Q: The target is a cyclase, or possibly one domain of it: MSTLEEHVDVGVPIDTAWNSLHRVEGYPRFVEGVREARSETEGRARLDVEAGGRSREFETELSDRGGERVMEWRTTGGPPLTGSFSLQELGRDRTRVQIRLEYDPGAVRETFGGPKGFAQANAIERIVRSDLEQFKEYVEHER

The starting design is a 64-residue minibinder: SDEELERRLRRAIRSFLRKVARFIKRAAKKKANGEEDEGDGSSLEELLLKFIARVYDIKEEVFN

Computed backbone of the complex, before any changes:
């Protein structure tokens, strides 16, 4: 089990940062492979992603800890990737944005290290690459 | 190698964090100016999904 943590500090109040990140509605029609996006309960959202004929669920859960806000996320198909995204109030106009990624290098290697896993990784990459290109064209068209 | 995987994941994480910080700063500036952020469709969930896809891509590059 490996854990990676990084952060960046931004000069905004924590409520401002938190509210800007809750804009869930966006371009699901621009993300190929996203079958469904919905809010299940307050502070929770579920995304279903299809790649290479396999379904992966991406769940987020938000919690508020008195000035520290945390969103936990995980994937439920294939090798699991879990982690958390958090905001911490450093001052009135200063917020720390931190992400934590937990993964098992062996499990991820086993899934994508063989011919079968390689095909799945390529399918996901193509979906992400296509969505970025569509997003760029959308922005350029909207001028 | 596990070391190369970790190094590349840290780079991807830092890139993700820069995008989130830029998004937050832009939204905060518009709110301070009394402007409505039109919303270009980005969200934390969308950014996380793209980050997860990048993680899988890095794995392919390291192990192939």
């Amino acid at each position: 089990m490996s854990t990676l943590e990084e952060h960046v500090d931004v000069g905004v109040p924590i409520d401002t940062a938190w509210n800007s990140l809750h804009r869930v509605e966006g371009y699901p029609r621009f993300v190929e492979g996203v079958r469904e996006a919905r809010s299940e309960t307050e502070g929770r959202a579920r995304l279903d992603v299809e790649a290479g004929g396999r379904s992966r669920e991406f769940e987020t859960e938000l919690s508020d800890r008195g000035g520290e806000r945390v969103m936990e996320w995980r994937t439920t198909g294939g090798p699991p990737l879990t982690g958390s995204f958090s905001l911490q109030e450093l001052g009135r106009d200063r917020t720390r944005v931190q992400i934590r990624l937990e993964y098992d290098p062996g499990a991820v290697r086993e899934t994508f290290g063989g011919p079968k896993g390689f095909a799945q990784a390529n399918a996901i990459e193509r979906i992400v690459r296509s969505d970025l290109e569509q997003f760029k064209e959308y922005v350029e068209h909207e001028r | 190698s596990d070391e190369e995987l970790e190094r590349r994941l840290r780079r991807a994480i830092r890139s993700f964090l820069r995008k989130v910080a830029r998004f937050i700063k832009r939204a905060a500036k518009k709110k301070a100016n009394g402007e409505e952020d039109e919303g270009d469709g980005s969200s934390l969930e969308e950014l996380l999904l793209k980050f997860i896809a990048r993680v899988y891509d890095i794995k392919e590059e390291v192990f192939n």

How does it sit on the target?

A: The structures and binding changes here are all computed predictions, not observations. The binder uses two helices. On the first, Leu9, Ile13, Phe16 and Leu17 lie against the target's strands, Arg10 and Arg14 form salt bridges with target Glu6, and Ile24 meets target Val12, Ala17 and Leu21. On the second, Leu44, Leu48, Ile52 and Tyr56 cover a hydrophobic surface that includes target Trp73, Leu81 and Phe85.

Q: In the first round, is Ile24Trp likely to harm binding?

A: Yes, the predicted harm is large, so the starting design stays. Binder Ile24 fits among target Val12, Ala17 and Leu21, whereas the variant has no reliable placement. The bulky indole is probably too much for that space.

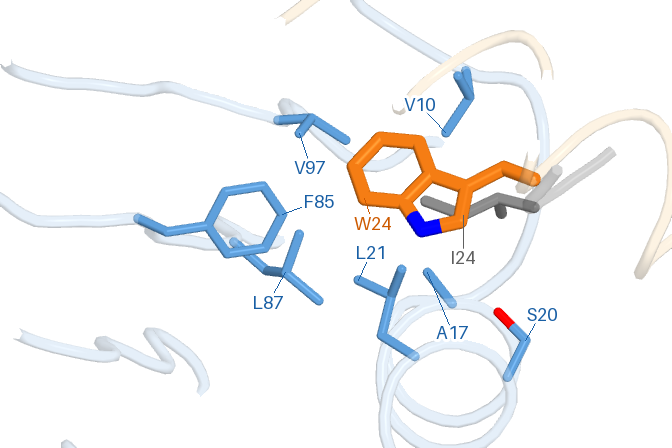
Ile24Trp is overlaid on the earlier pose, with the old side chain gray, the new one orange, and target residues including Ala17 and Leu21 blue. Here and below, any dashes link polar atoms that lie close in one sampled model; a bond that most other predictions lack is treated as absent in the text.

Q: Does Phe23Lys/Lys25Arg do anything to binding at all?

A: Yes, it greatly strengthens predicted binding and becomes the best design so far. Binder Lys23 keeps phenylalanine's contact with target Leu21 but not Ser20, while position 25 trades contact with target Val10 for a hydrogen bond to the backbone of Asp9. The binder shifts, and its Leu44 gains a backbone hydrogen bond with target Leu21. Either mutation could be responsible, and both carry forward.

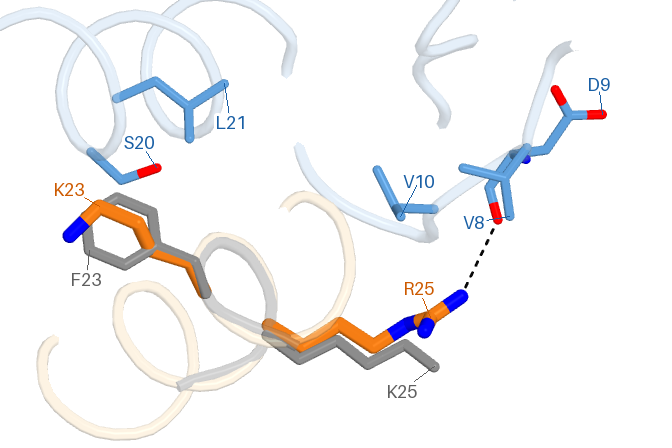
Phe23Lys/Lys25Arg is shown with target Asp9, Val10, Ser20 and Leu21.

Q: Would that design bind better or worse after Glu60Met?

A: Worse, by prediction, so it is dropped. Binder Glu60, on the second helix, has no steady partner in this pose, and methionine reaches target Phe112. That added contact doesn't explain the loss.

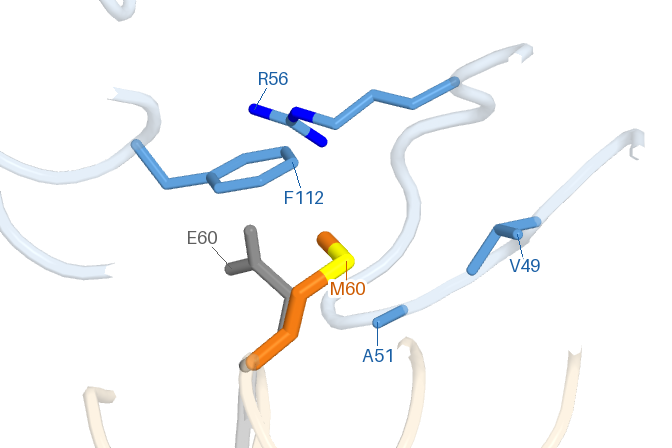
Glu60Met is shown with target Arg56 and Phe112.

Q: What is the expected affinity change for Leu49Val/Asp57Lys?

A: None to speak of, and neither is kept. Binder position 49 only grazes the target with either side chain. Lys57 forms a salt bridge with target Glu125 where aspartate had no stable contact, but the pair brings no net benefit.

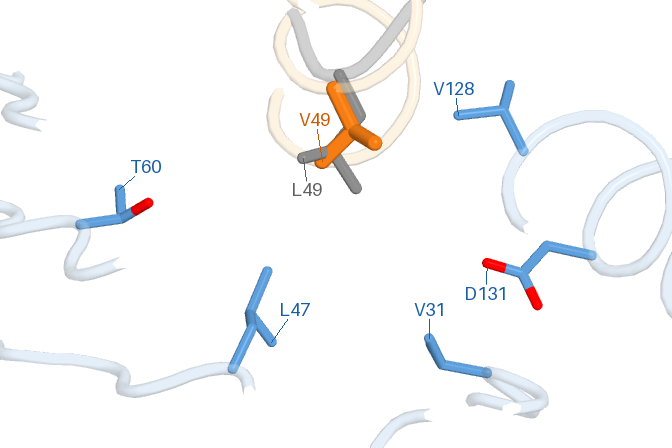
Leu49Val is shown with target Val31, Leu47 and Thr60.

Q: How would Ile52Val/Phe63Asn change the interaction with the target?

A: It is predicted to change little, so the best design so far stands. Binder position 52 still touches target Trp73, and position 63 still touches target Val108, which may be why the smaller side chains suffice.

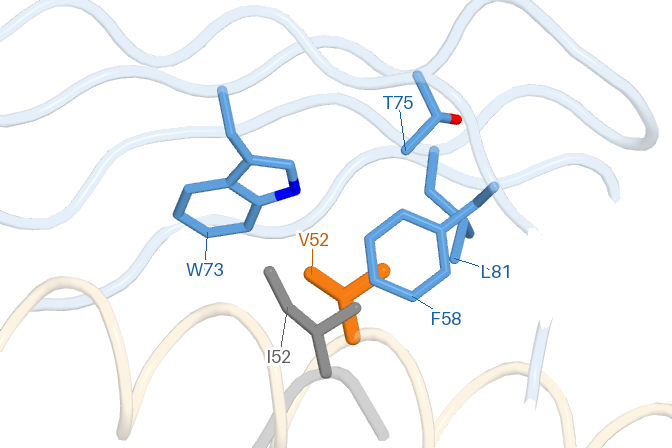
Ile52Val is shown with target Phe58, Trp73 and Thr75.

Q: Is Glu46Ala likely to be harmful?

A: No, it is predicted to be neutral, and it isn't adopted. Binder Glu46 only brushes target Phe30, and alanine only brushes target Tyr27 and Val128. This side chain seems to contribute little.

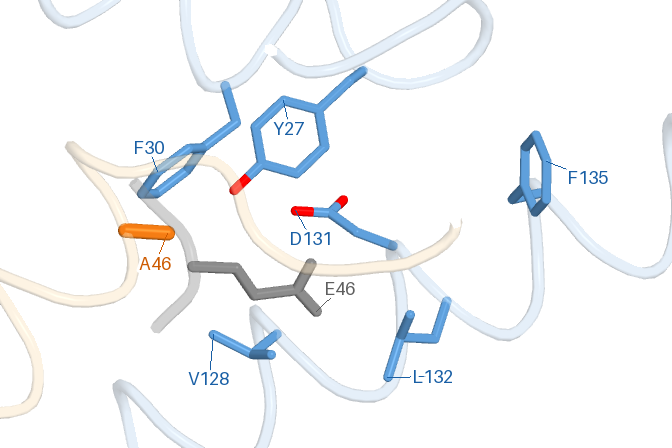
Glu46Ala is shown with target Tyr27, Phe30 and Val128.

Q: Does Lys23Trp/Phe51Ile affect binding?

A: Yes, it sharply weakens predicted binding and is discarded. Binder Lys23 rests on target Leu21, and binder Phe51 on target Trp73 and Ile99, but the variant cannot be placed with confidence. Added bulk at 23, the lost ring at 51, or both could be the cause.

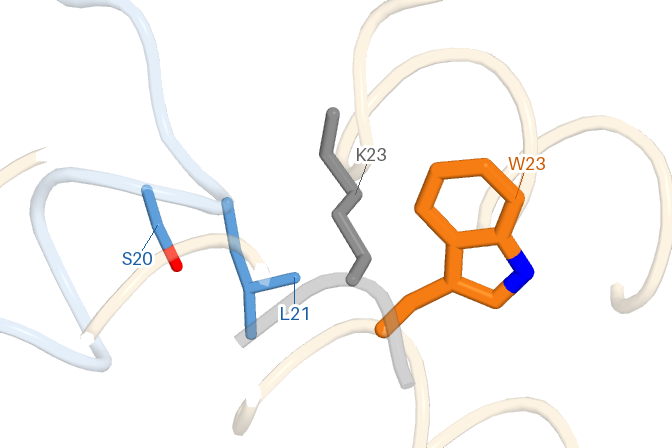
Lys23Trp is overlaid on the earlier pose beside target Ser20 and Leu21.

Q: Would binding be better or worse after Leu44Trp/Asp57Lys?

A: Far worse in the model, so neither is kept. Binder Trp44 still meets target Leu21, Met71 and Phe85, but the pose moves and the backbone hydrogen bond to Leu21 disappears. Binder Lys57 picks up target Val49 and Ala51. Since Asp57Lys was tolerated in another pair, crowding by tryptophan is the likelier cause, though it isn't tested alone.

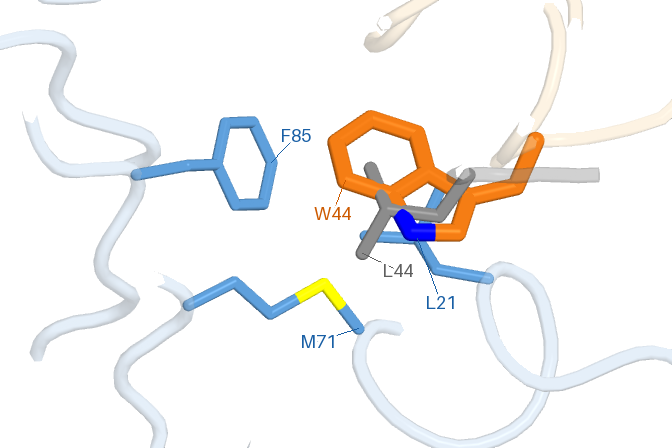
Leu44Trp is shown with target Leu21, Met71 and Phe85.

Q: What affinity change is expected for Leu48Ile/Tyr56Met?

A: Hardly any is expected, and the pair is set aside. Binder position 48 keeps target Trp73 and swaps Phe85 for Met71. Binder position 56 loses its hydrogen bonds to target Thr75 and the Pro79 backbone, but methionine lies against target Arg56, Phe58, Leu81 and Phe112. The new packing may offset the lost bonds.

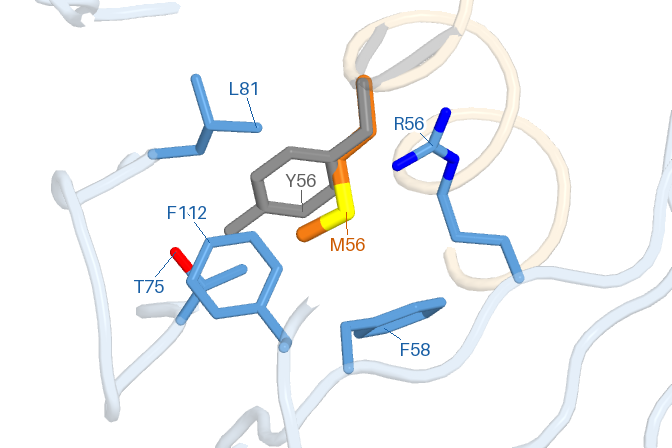
Tyr56Met is shown with target Arg56, Phe58, Leu81 and Phe112.

Q: How would Arg10Glu/Glu45Gln change the interaction?

A: It is predicted to weaken it, so both are dropped. Binder Arg10's salt bridge with target Glu6 gives way to two neighboring negative charges. Binder position 45 moves from target Leu62 to Tyr27 and Met71. Repulsion is a plausible cause, although the two mutations aren't separated.

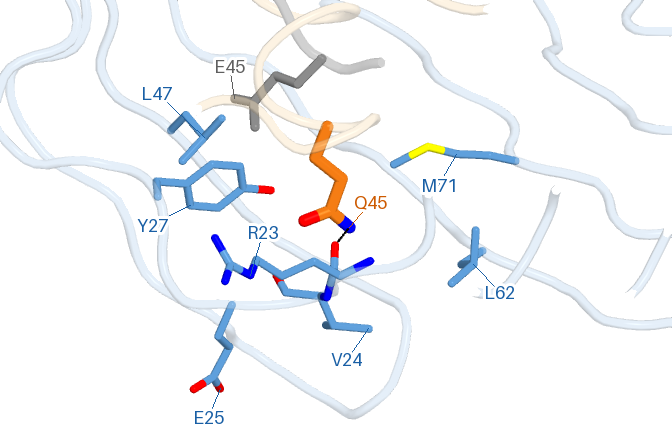
Glu45Gln is shown with target Tyr27, Leu62 and Met71.

Q: Is Leu9Met/Leu17Tyr likely to hurt binding?

A: Yes, severely, by prediction, and it is discarded. Binder Leu9 touches target Leu4 and Tyr103, while binder Leu17 nestles among target Glu6, His7, Val8, Val97 and Ile99. No dependable pose emerges for the variant. Tyrosine may not fit that close site on the strands, but methionine could contribute too.

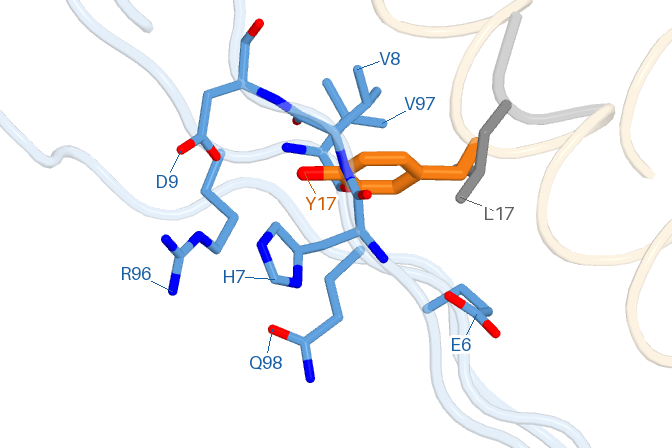
Leu17Tyr is overlaid on the earlier pose near target Glu6, His7, Val8 and Val97.

Q: Does Glu60Ala do anything to binding?

A: Not really, it is computed to be neutral and isn't kept. Binder Glu60 has no stable contact, and alanine just skims target Phe112 and Gly117. This suggests the earlier Glu60Met penalty comes from adding methionine more than from removing the charge.

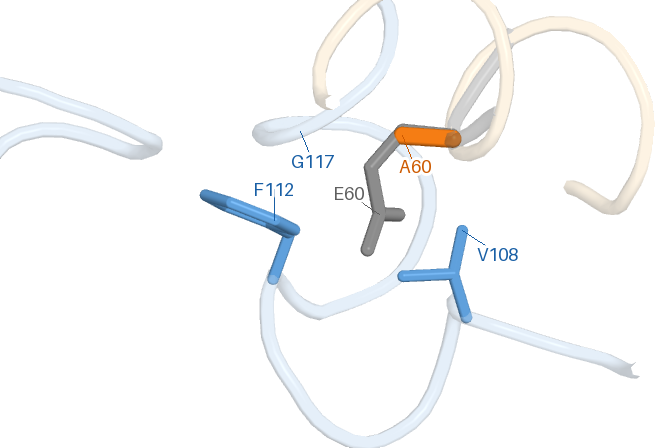
Glu60Ala is shown with target Val108, Phe112 and Gly117.

Q: Would the binder do better or worse with Ile52Trp?

A: Predicted binding is much worse, so isoleucine stays. Tryptophan keeps target Trp73 and adds Phe58, but the binder shifts, its Ile13 leaving target Leu101 and its Phe63 leaving target Val108. Other contacts form, yet with valine tolerated earlier, the large ring probably disturbs the overall fit.

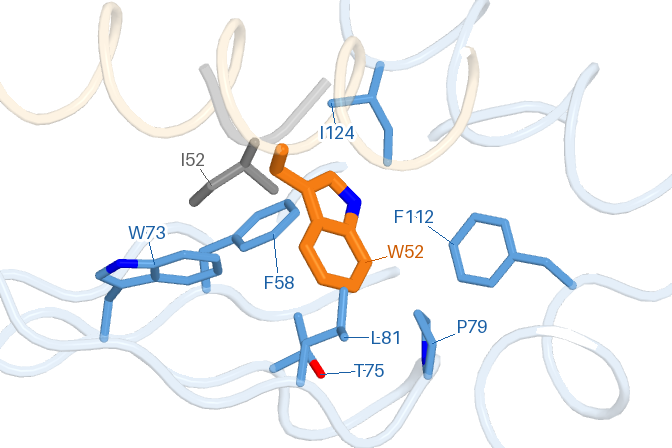
Ile52Trp is shown with target Phe58, Trp73 and Thr75.

Q: What is the expected affinity change for Leu44Met/Leu48Glu?

A: A large predicted decrease, so neither is kept. Together the two binder leucines cover target Leu21, Met71, Trp73 and Phe85, and the variant has no trustworthy pose. Burying a carboxylate on that greasy surface should be costly, though methionine's share is unknown.

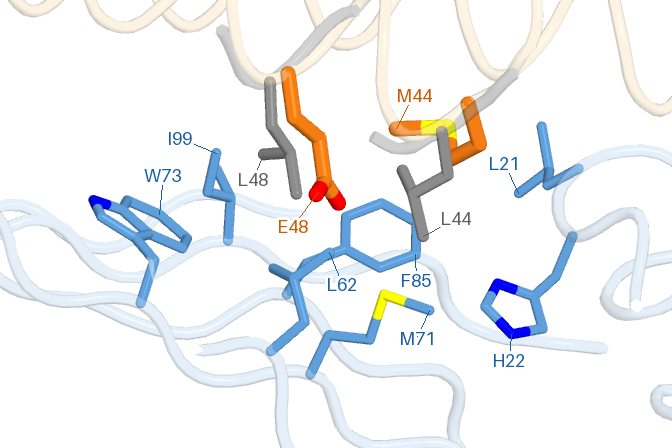
Leu44Met/Leu48Glu is overlaid on the earlier pose near target Leu21, Met71, Trp73 and Phe85.

Q: How would Ile24Ser/Tyr56Val alter the interaction?

A: It would weaken it greatly, the model predicts, and is dropped. Binder Ser24 keeps target Ala17 but loses Val12 and Leu21. Binder Val56 touches target Phe58, giving up tyrosine's hydrogen bonds and its packing with target Pro79 and Leu81. Binder Arg25 also loses its bond to target Asp9. Both smaller side chains may leave hydrophobic surface poorly covered.

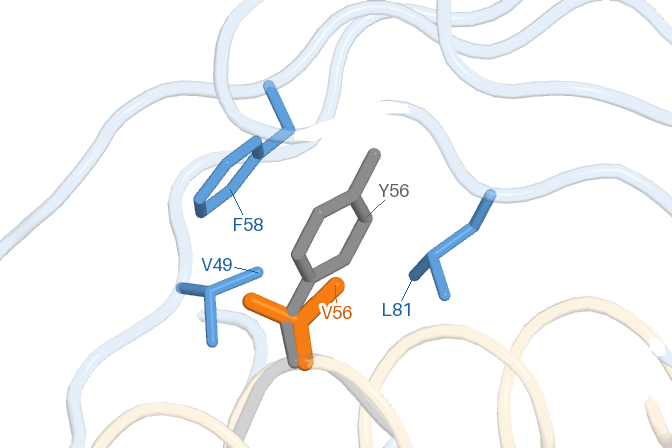
Tyr56Val is shown with target Val49, Phe58 and Leu81.

Q: Is Lys23Tyr likely to be harmful?

A: Yes, predicted binding is weaker, so lysine stays. Tyrosine keeps target Leu21 and adds a hydrogen bond to the backbone of target Ser20, while the pose shifts. Those contacts don't explain the loss, but every variant with an aromatic residue at binder position 23 trails its lysine counterpart.

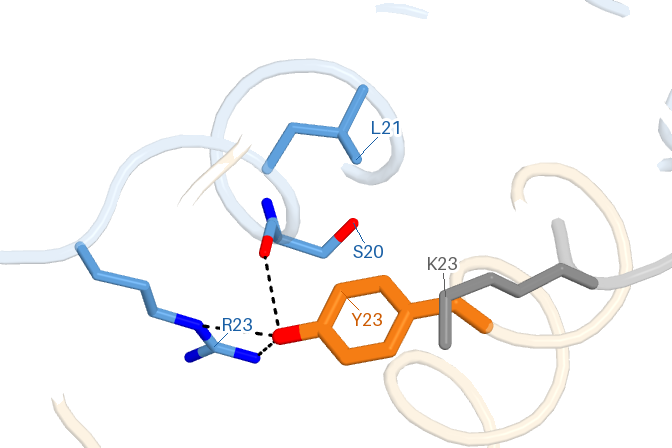
Lys23Tyr is shown with target Ser20, Leu21 and Arg23.

Q: Does Lys59Met affect binding at all?

A: Yes, it strengthens predicted binding and carries forward in the new best design so far. Binder Lys59 hydrogen-bonds to the backbone of target Ala107, whereas methionine settles among target Leu81, Tyr103, Val108 and Phe112. A flexible, uncharged chain probably suits that hydrophobic cluster better. The pose also adjusts, bringing binder Leu49 and Ile52 against target Phe58.

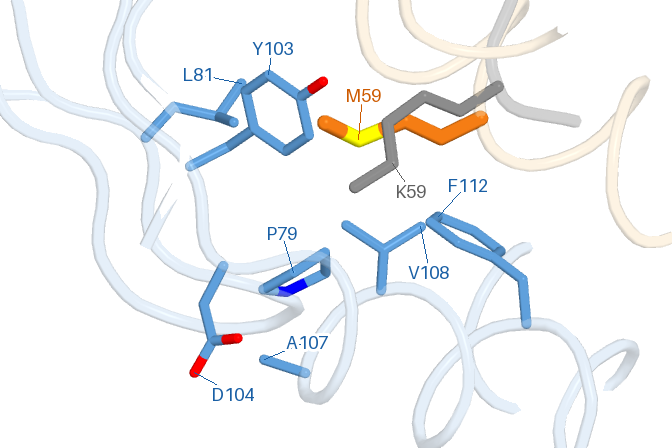
Lys59Met is shown with target Leu81, Tyr103, Val108 and Phe112.

Q: On this background, would binding be better or worse after Glu60Met?

A: Neither, it is predicted to be similar, and glutamate stays. Binder Glu60 now touches target Phe112 and forms salt bridges with target Arg54 and Arg56. Methionine trades these for target Ala121, so the bridges may be worth little overall. The same mutation was unfavorable earlier, suggesting that its effect depends on its neighbors and the pose.

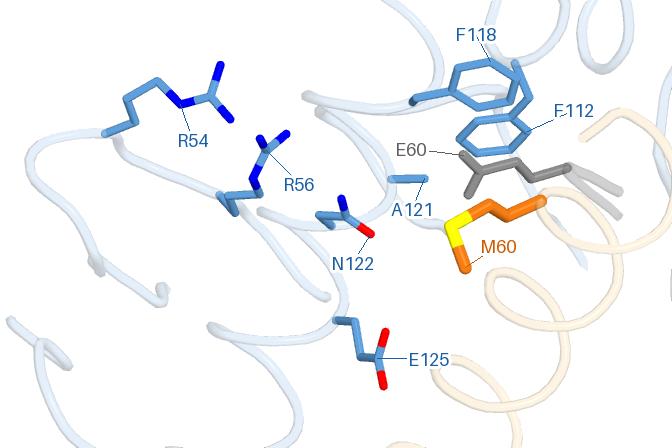
Glu60Met is shown with target Arg54, Arg56, Phe112 and Ala121.

Q: What affinity change is expected for Glu46Met?

A: Essentially none is predicted, so it isn't adopted. Binder Glu46 has no lasting contact, and methionine reaches target Val31 without apparent benefit. As with alanine, the position seems indifferent.

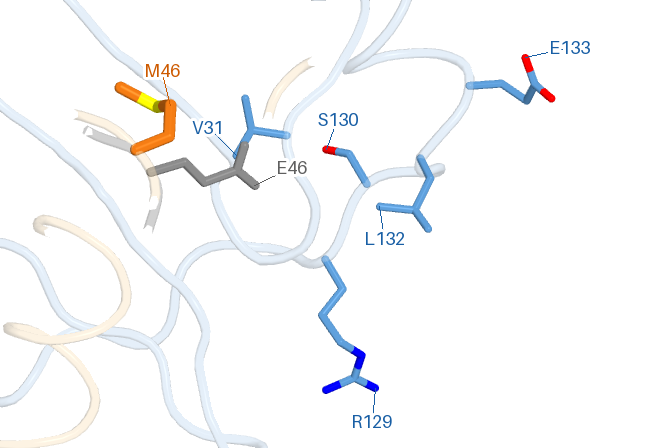
Glu46Met is shown with target Val31, Arg129 and Leu132.

Q: Which design comes out best overall?

A: The Phe23Lys/Lys25Arg/Lys59Met variant, which has a confidently modelled interface and is predicted to bind far better than the start. Its sequence is: SDEELERRLRRAIRSFLRKVARKIRRAAKKKANGEEDEGDGSSLEELLLKFIARVYDIMEEVFN

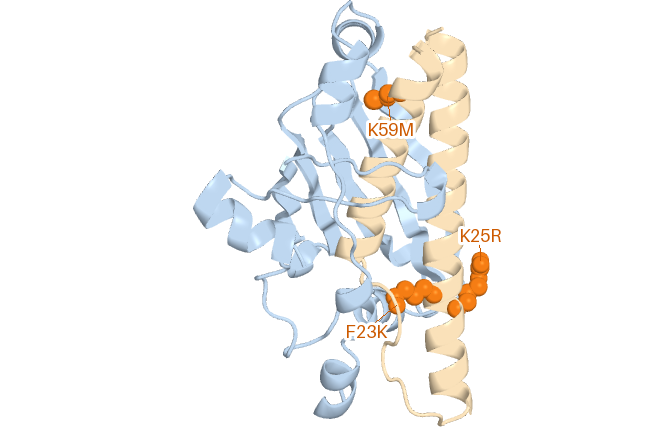
The final complex has the target pale blue and the binder pale orange, with Phe23Lys/Lys25Arg/Lys59Met as orange spheres.

Q: What does this target want from a binder?

A: The predictions favor hydrophobic side chains of well-matched size on both helices. On the binder's first helix, that means leucines at 9 and 17 against the target's strands and isoleucine at 24 beside target Val12, Ala17 and Leu21. Around them they favor positive residues: binder Arg10 facing target Glu6, and binder Lys23 together with Arg25, which reaches the target's backbone.

On the binder's second helix, they favor leucine at 44, medium aliphatic residues at 48 and 52 against target Trp73, tyrosine or methionine at 56, and methionine at 59 in the cluster around target Val108 and Phe112. Binder position 46 is permissive, and 60 depends on context.

They disfavor tryptophan at binder positions 24 and 52 and tyrosine at 23. With less certainty, because the mutations come in pairs, they also argue against tryptophan at 23 or 44, tyrosine at 17, negative charge at 10 or 48, and shrinking 24, 51 or 56 to serine, isoleucine or valine respectively.